# Fitting a nanobody to a helical patch of a streptococcal DNA-binding protein

How can one binder satisfy greasy leucines, charged lysines and tyrosines that offer both a ring and a hydroxyl? All three share the mostly helical site studied here, on a DNA-binding protein from Streptococcus.

The target sequence, possibly a single domain: MQRLEVYKNYQHLYDLRMAILLNLSTIYLYNQDRNMCKQICYTLLEDAKNKKSYDRLAICYVRIGICTDDSKLIQKGFSLLELTDETSMLAHLKKEVETYHQPKEI

The starting nanobody: QVQLQESGGGLVQAGGSLRLSCAVSGITVSKAISYWYRQAPGKQRELVAIIISADSTKYADSAKGRFTISRDNTKNTVYLQMDNLKPEDTAVYYCNAFDGEGDYWGQGTQVTVSS

Co-folded model of the target and the binder:
């Protein structure tokens, strides 16, 4: 692997780390380790804010909401994807909620 | 303690304009993501606009081209400029901010647009 610039390598390594963390948050969610999933999603949330990524914001809102039983935060994530017309991601996250979160308001 | 206080609502004729303000205390708006929602009678609350930064805003289709979300970091205040208002815009408008630690809501301000 050739490295031409320290600055560009830092950016690539940072972005790779964020991609790895996203995958790890998925794995922890599927294994029902809510604490680890939540902690990773807070790191991803800060990166999503800095990159202005509405898709990653929504993923983080939904997953943190699942992990903390916060249905308002889940709905915030859904509303964001509706506003940005991300229908495929919205459907995926709705299935995630159905699988890994209790049904709506008790 | 965190407070969000909306103001600037009222009665306006169709085609008119209003500017809503959301004064924020207890958190720094530049480090938060800010939202405007609205809720018409008998309807679910809906997201109208979001601001991450001056260069990153999004709007619901019903608001595009007519509404502008902005903020003034020195006043710690979020705004919603609403132009060319329609009777369908009649609702209670809510300011909301999320800073990673909390999800904070104002009490709302009524906007009524008459024909």
């Amino acid at each position: 692997m050739q490295r031409l610039e320290v600055y560009k390598n830092y950016q690539h390594l940072y972005d790779l780390r964020m991609a790895i963390l996203l995958n790890l948050s998925t794995i922890y969610l599927y294994n029902q380790d809510r604490n680890m999933c939540k902690q990773i999603c807070y790191t991803l949330l800060e990166d999503a804010k800095n990159k202005k990524s509405y898709d990653r914001l929504a993923i983080c809102y939904v997953r943190i909401g699942i992990c903390t039983d916060d249905s308002k935060l889940i709905q915030k994530g859904f509303s964001l994807l509706e506003l940005t017309d991300e229908t495929s991601m919205l459907a995926h996250l709705k299935k995630e909620v159905e699988t890994y979160h209790q049904p709506k308001e008790i | 303690q965190v407070q969000l206080q909306e103001s600037g609502g009222g009665l306006v004729q169709a085609g008119g304009s209003l500017r809503l303000s959301c004064a924020v205390s207890g958190i720094t708006v530049s480090k938060a993501i800010s939202y405007w929602y609205r809720q018409a009678p008998g309807k679910q609350r809906e997201l109208v606009a979001i601001i991450i930064s001056a260069d990153s805003t999004k709007y619901a289709d019903s608001a595009k081209g007519r509404f502008t979300i902005s903020r003034d970091n020195t006043k710690n205040t979020v705004y919603l400029q609403m132009d060319n208002l329609k009777p369908e815009d009649t609702a209670v408008y809510y300011c909301n901010a999320f800073d990673g630690e909390g999800d904070y809501w104002g009490q709302g301000t009524q906007v009524t647009v008459s024909s």

All structures and binding effects here are computed, resting on how a predictive model judges the interface, and none is measured. Numbering runs sequentially along each chain, without an antibody scheme. Each round mutates the nanobody's current lead, initially the starting design, and is compared with it.

## 1. What happens when I33R, Y59E and N96A are combined?

The variant ranks far lower, with no reliable binding pose. In the lead, CDR1's Ile33 rests against target Lys49 and Leu57, CDR2's Tyr59 grazes target Leu83, and CDR3's Asn96 hydrogen-bonds to target Lys76. Two charges arrive near leucines while a polar partner disappears, and any of these could be responsible.

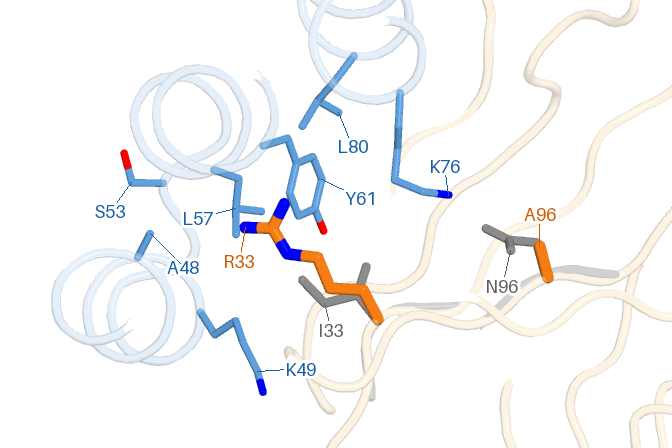
I33R and N96A are laid onto the earlier pose near target Lys49, Leu57 and Lys76, with old side chains gray, new ones orange and target residues blue. The close-ups each come from a single predicted structure, whose polar contacts are dashed; some don't hold up in repeat predictions, and the text doesn't count them.

## 2. How does Y35L fare in CDR1?

It is predicted to diminish binding. Tyr35 hydrogen-bonds to target Tyr61, whereas leucine only brushes target Lys76. Binder Ile52 picks up target Lys49, apparently without compensating. Leucine seems a poor fit, though the lost bond need not be the reason.

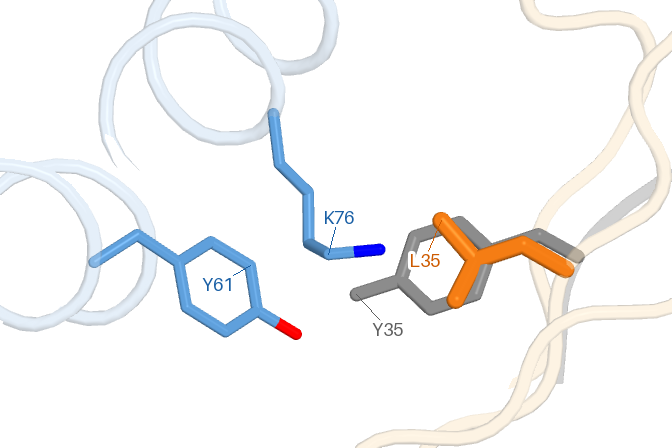
Y35L is shown with target Tyr61 and Lys76.

## 3. What do S53T, S56L and D103N do together?

They are predicted to be very harmful, leaving the pose uncertain. In CDR2, Ser53 only skims target Lys52, but Ser56 packs against it and makes two hydrogen bonds to target Tyr54, one through backbone. CDR3's Asp103 forms a salt bridge with target Lys76. Leucine lacks a hydroxyl and asparagine a charge, so there are at least two suspects.

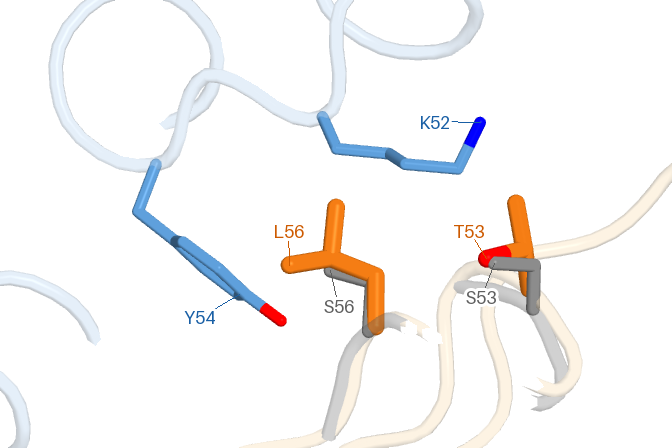
S56L and S53T are placed on the earlier pose beside target Lys52 and Tyr54.

## 4. Where does I52Y rank?

This CDR2 mutation ranks far below the lead, and no dependable pose emerges. Ile52 nestles among target Lys52, Tyr54 and Leu57. A space that suits a compact hydrocarbon probably cannot hold a long, rigid ring.

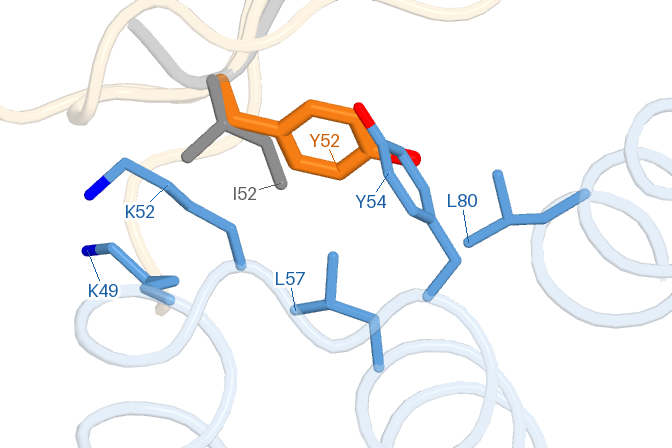
I52Y is overlaid on the earlier pose among target Lys49, Lys52, Tyr54 and Leu57.

## 5. What difference does S56T make?

Predicted binding drops sharply. Threonine still lies against target Lys52, but both of serine's hydrogen bonds to target Tyr54 vanish. The hydroxyl is retained, so the added methyl group may disturb the geometry those bonds need.

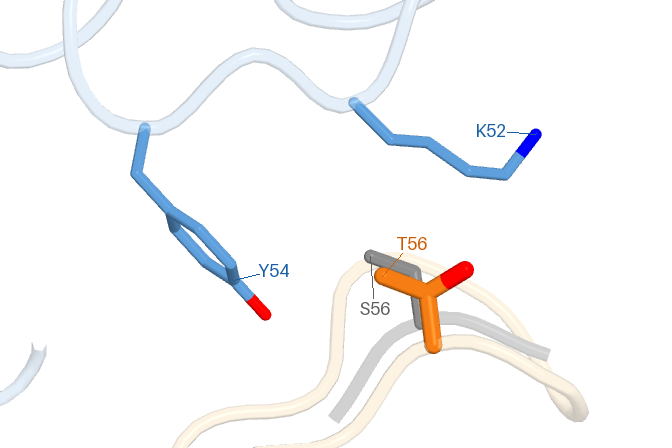
S56T appears beside target Lys52 and Tyr54.

## 6. How does S56K compare with the lead?

It ranks lower. Lysine packs against target Lys52 and Tyr54 and hydrogen-bonds to the former's backbone, while binder Ser53 also gains a bond to that lysine. Serine's two bonds to Tyr54 are again missing, and the new contacts seem to be only partial compensation.

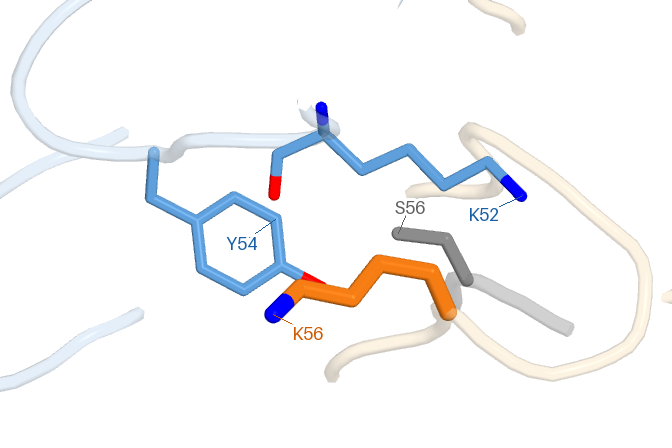
S56K is drawn with target Lys52 and Tyr54.

## 7. What follows from I33V?

The mutation is predicted to be harmless, but brings no gain. Valine, one carbon smaller, keeps isoleucine's contacts with target Lys49 and Leu57, and binder Tyr35 adds packing against target Tyr61. That carbon looks dispensable, and the lead stays.

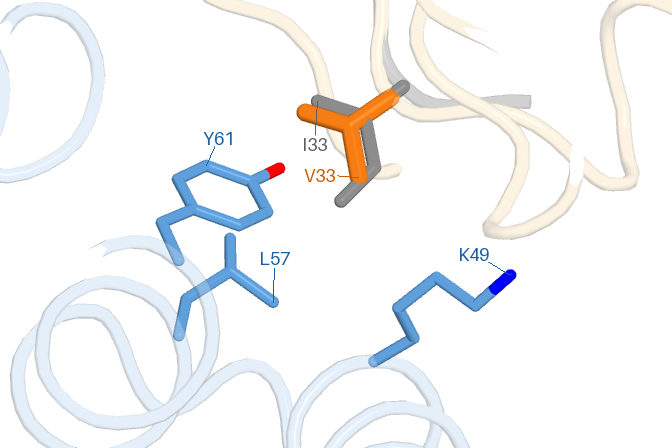
I33V is shown near target Lys49, Leu57 and Tyr61.

## 8. What is the net effect of Y35I, N96D and F98Y?

The ranking hardly moves, so none is kept. Ile35 gives up the hydrogen bond to target Tyr61 and leans on target Lys76, while Asp96 turns a hydrogen bond with that lysine into a salt bridge. In CDR3, Tyr98 keeps phenylalanine's contacts with target Leu45, Tyr61 and Leu73. Gains and losses may be cancelling.

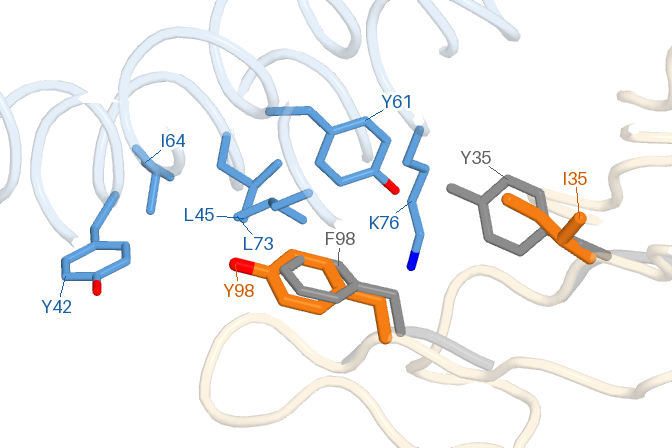
F98Y and Y35I are shown with target Leu45, Tyr61, Leu73 and Lys76.

## 9. What does F98V do?

It is predicted to diminish binding greatly, and the pose becomes unreliable. Phe98 spans target Leu45, Tyr61 and Leu73. Valine is also hydrophobic, but probably too short to cover that patch.

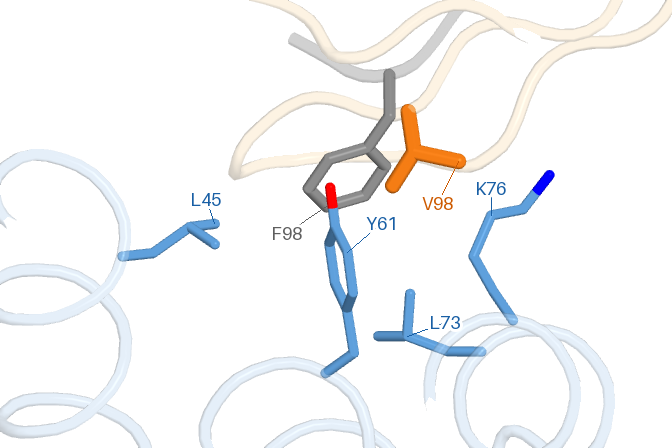
F98V appears with target Leu45, Tyr61, Leu73 and Lys76.

## 10. How does F98Y fare alone?

It is predicted to boost binding, and becomes the current lead. The ring meets the same target Leu45, Tyr61 and Leu73, with no new hydrogen bond, so the contacts do not explain the gain. In hindsight, the other mutations in round 8 may have masked it.

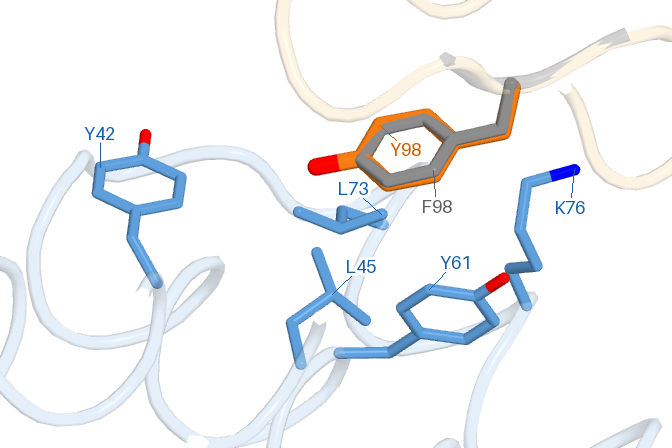
F98Y is drawn among target Tyr42, Leu45, Tyr61 and Leu73.

## 11. What comes of E101R?

The variant ranks about level with the lead and is set aside. Neither glutamate nor arginine at this CDR3 position holds a steady contact with the target, which may be why reversing the charge matters so little here.

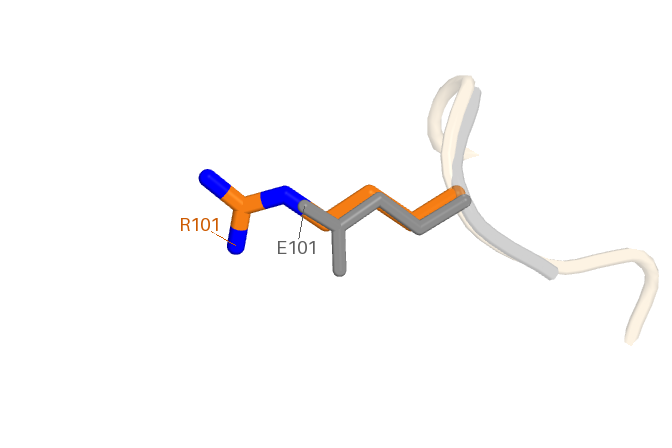
E101R is shown with no target residue close enough to draw.

## 12. How do I33T, I50Y and Y98F act together?

They rank far lower, with no trustworthy pose. Thr33 brings polarity to where isoleucine meets target Lys49 and Leu57. Tyr50 adds bulk in CDR2, where isoleucine fits against target Tyr54 and Leu80, and Phe98 undoes the gain of round 10. This round cannot divide the blame.

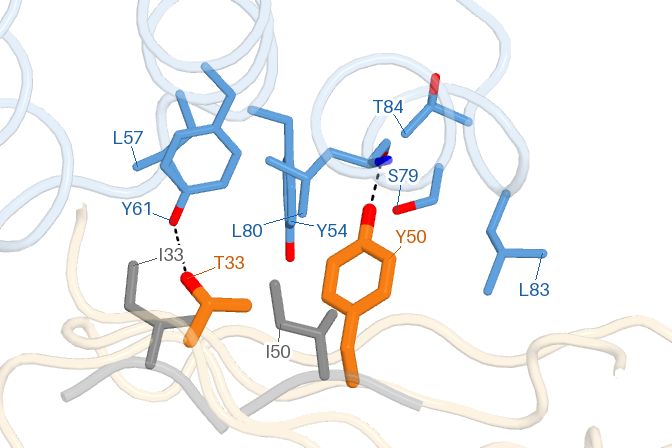
I50Y and I33T are shown with target Tyr54, Leu57, Leu80 and Leu83.

## 13. What results from Y35F, D99K and E101R?

The trio is predicted to be helpful, and all three enter the current lead. Phe35 trades tyrosine's hydrogen bond to target Tyr61 for packing, and still touches target Lys76. Arg101 now hydrogen-bonds to target Gln39 and lies against target Tyr42, while CDR3's Lys99, like the aspartate before it, has no lasting contact. Elsewhere, framework Leu47 gains target Leu80 and binder Ile52 loses target Leu57.

Since E101R alone changed little, any benefit from it probably depends on its companions. No single mutation can take the credit.

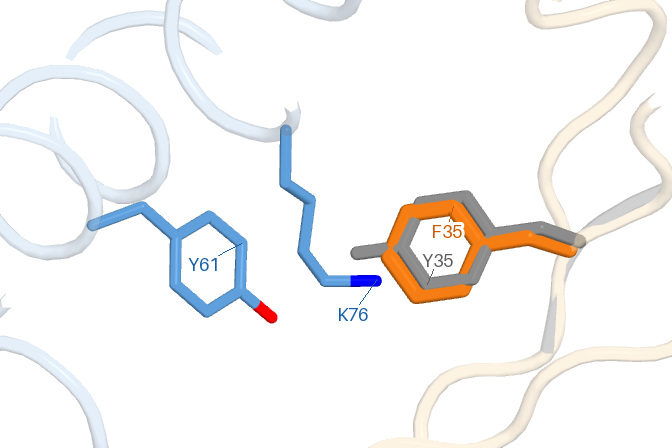
Y35F is shown beside target Tyr61 and Lys76.

## 14. What does F35Q change?

Predicted binding stays much the same, and Phe35 remains. Glutamine only grazes target Tyr61 and Lys76, against which the ring packs. However, binder Asn96 and Asp103 add packing on Lys76, and binder Ile52 reaches target Lys49. These adjustments may cover the loss, so a ring appears optional here.

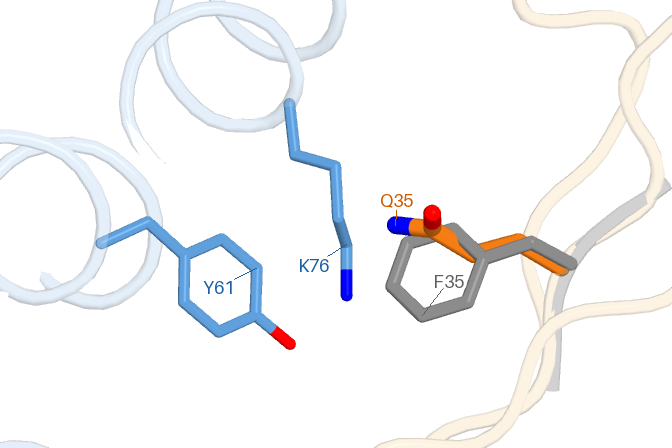
F35Q is drawn with target Tyr61 and Lys76.

## 15. How does I33Q rank?

It roughly ties with the lead and is not adopted. Glutamine preserves the packing on target Lys49 and Leu57 and adds a hydrogen bond to target Tyr61, while binder Ile52 regains Leu57. The new bond may only repay the cost of stripping water from an amide.

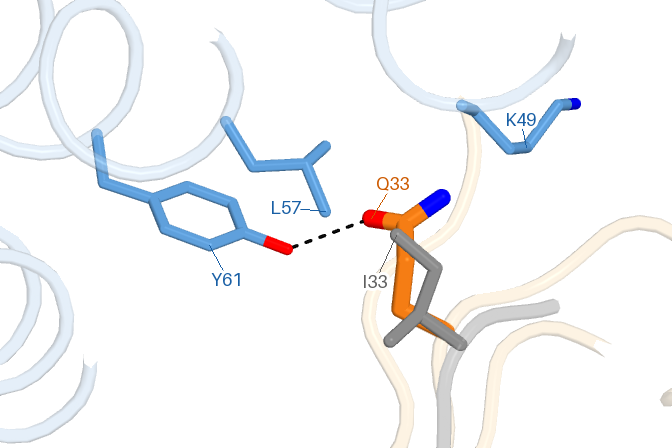
I33Q appears with target Lys49, Leu57 and Tyr61.

## 16. What does I50Y do alone?

It is predicted to be very harmful. Tyrosine keeps isoleucine's contacts with target Tyr54 and Leu80, adds target Leu83 and hydrogen-bonds to Leu80's backbone. Binder Phe35, Tyr37 and Ile52 also gain contacts.

Yet Phe35 leaves target Tyr61, binder Leu47 leaves target Leu80, and binder Ser56 loses its backbone bond to target Tyr54. The ring seems to push its neighbours out of position, which could also account for round 12.

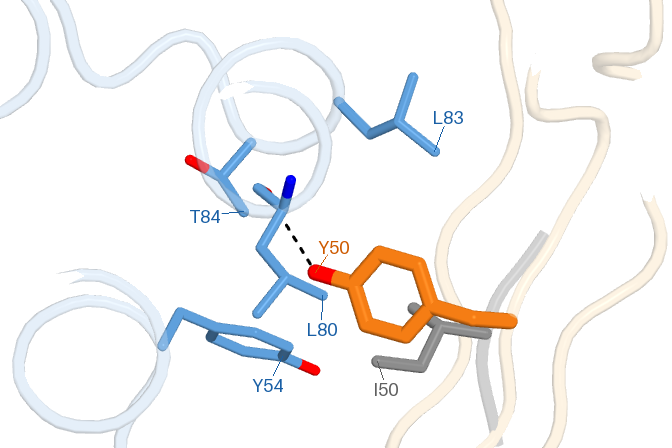
I50Y is shown among target Tyr54, Leu80, Leu83 and Thr84.

## 17. What happens with K31S, S53V and Y59G?

The variant ranks far lower, and its pose cannot be trusted. CDR1's Lys31 makes a backbone hydrogen bond to target Lys49, while Ser53 and Tyr59 only brush target Lys52 and Leu83, respectively. Such contacts do not readily explain the drop. Branched valine or flexible glycine might alter the shape of CDR2, but neither is tested alone.

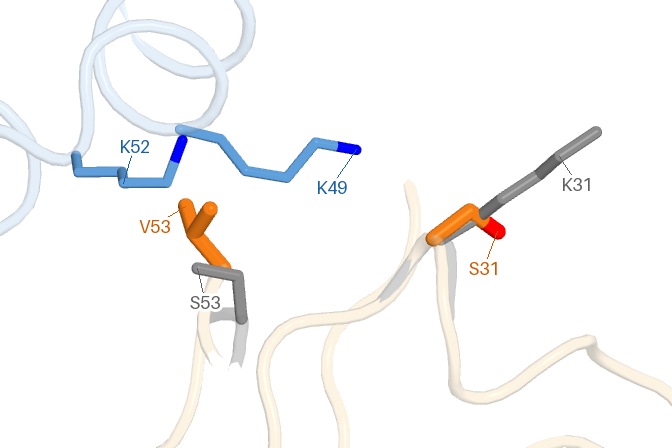
S53V and K31S are laid onto the earlier pose near target Lys49 and Lys52.

## What does this target want from a binder?

The best design is the lead from round 13, carrying Y35F, F98Y, D99K and E101R. It ranks far above the start, with a confidently predicted interface.

Its sequence: QVQLQESGGGLVQAGGSLRLSCAVSGITVSKAISFWYRQAPGKQRELVAIIISADSTKYADSAKGRFTISRDNTKNTVYLQMDNLKPEDTAVYYCNAYKGRGDYWGQGTQVTVSS

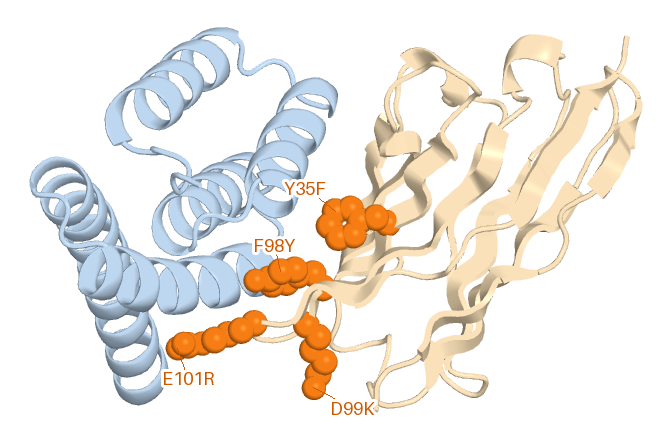
The final complex shows the target in pale blue, the binder in pale orange and the side chains that differ from the start as orange spheres.

The predictions favor an aromatic ring at binder position 98, preferably tyrosine, across target Leu45, Tyr61 and Leu73. Around target Tyr54, they favor compact isoleucines at 50 and 52 and a serine at 56 that keeps both hydrogen bonds.

The best model also pairs binder Asn96 and Asp103 with target Lys76, lays binder Leu47 and Lys58 against target Leu83, and extends Arg101 to target Gln39 and Tyr42, though none of these is shown individually to be essential. There is more freedom at binder position 33, where valine or glutamine matches isoleucine, and at 35, where glutamine matches phenylalanine.

The predictions disfavor tyrosine at 50 or 52, threonine or lysine at 56, valine at 98 and leucine at 35. Above all, they favor preserving the existing fit over adding contacts that displace it.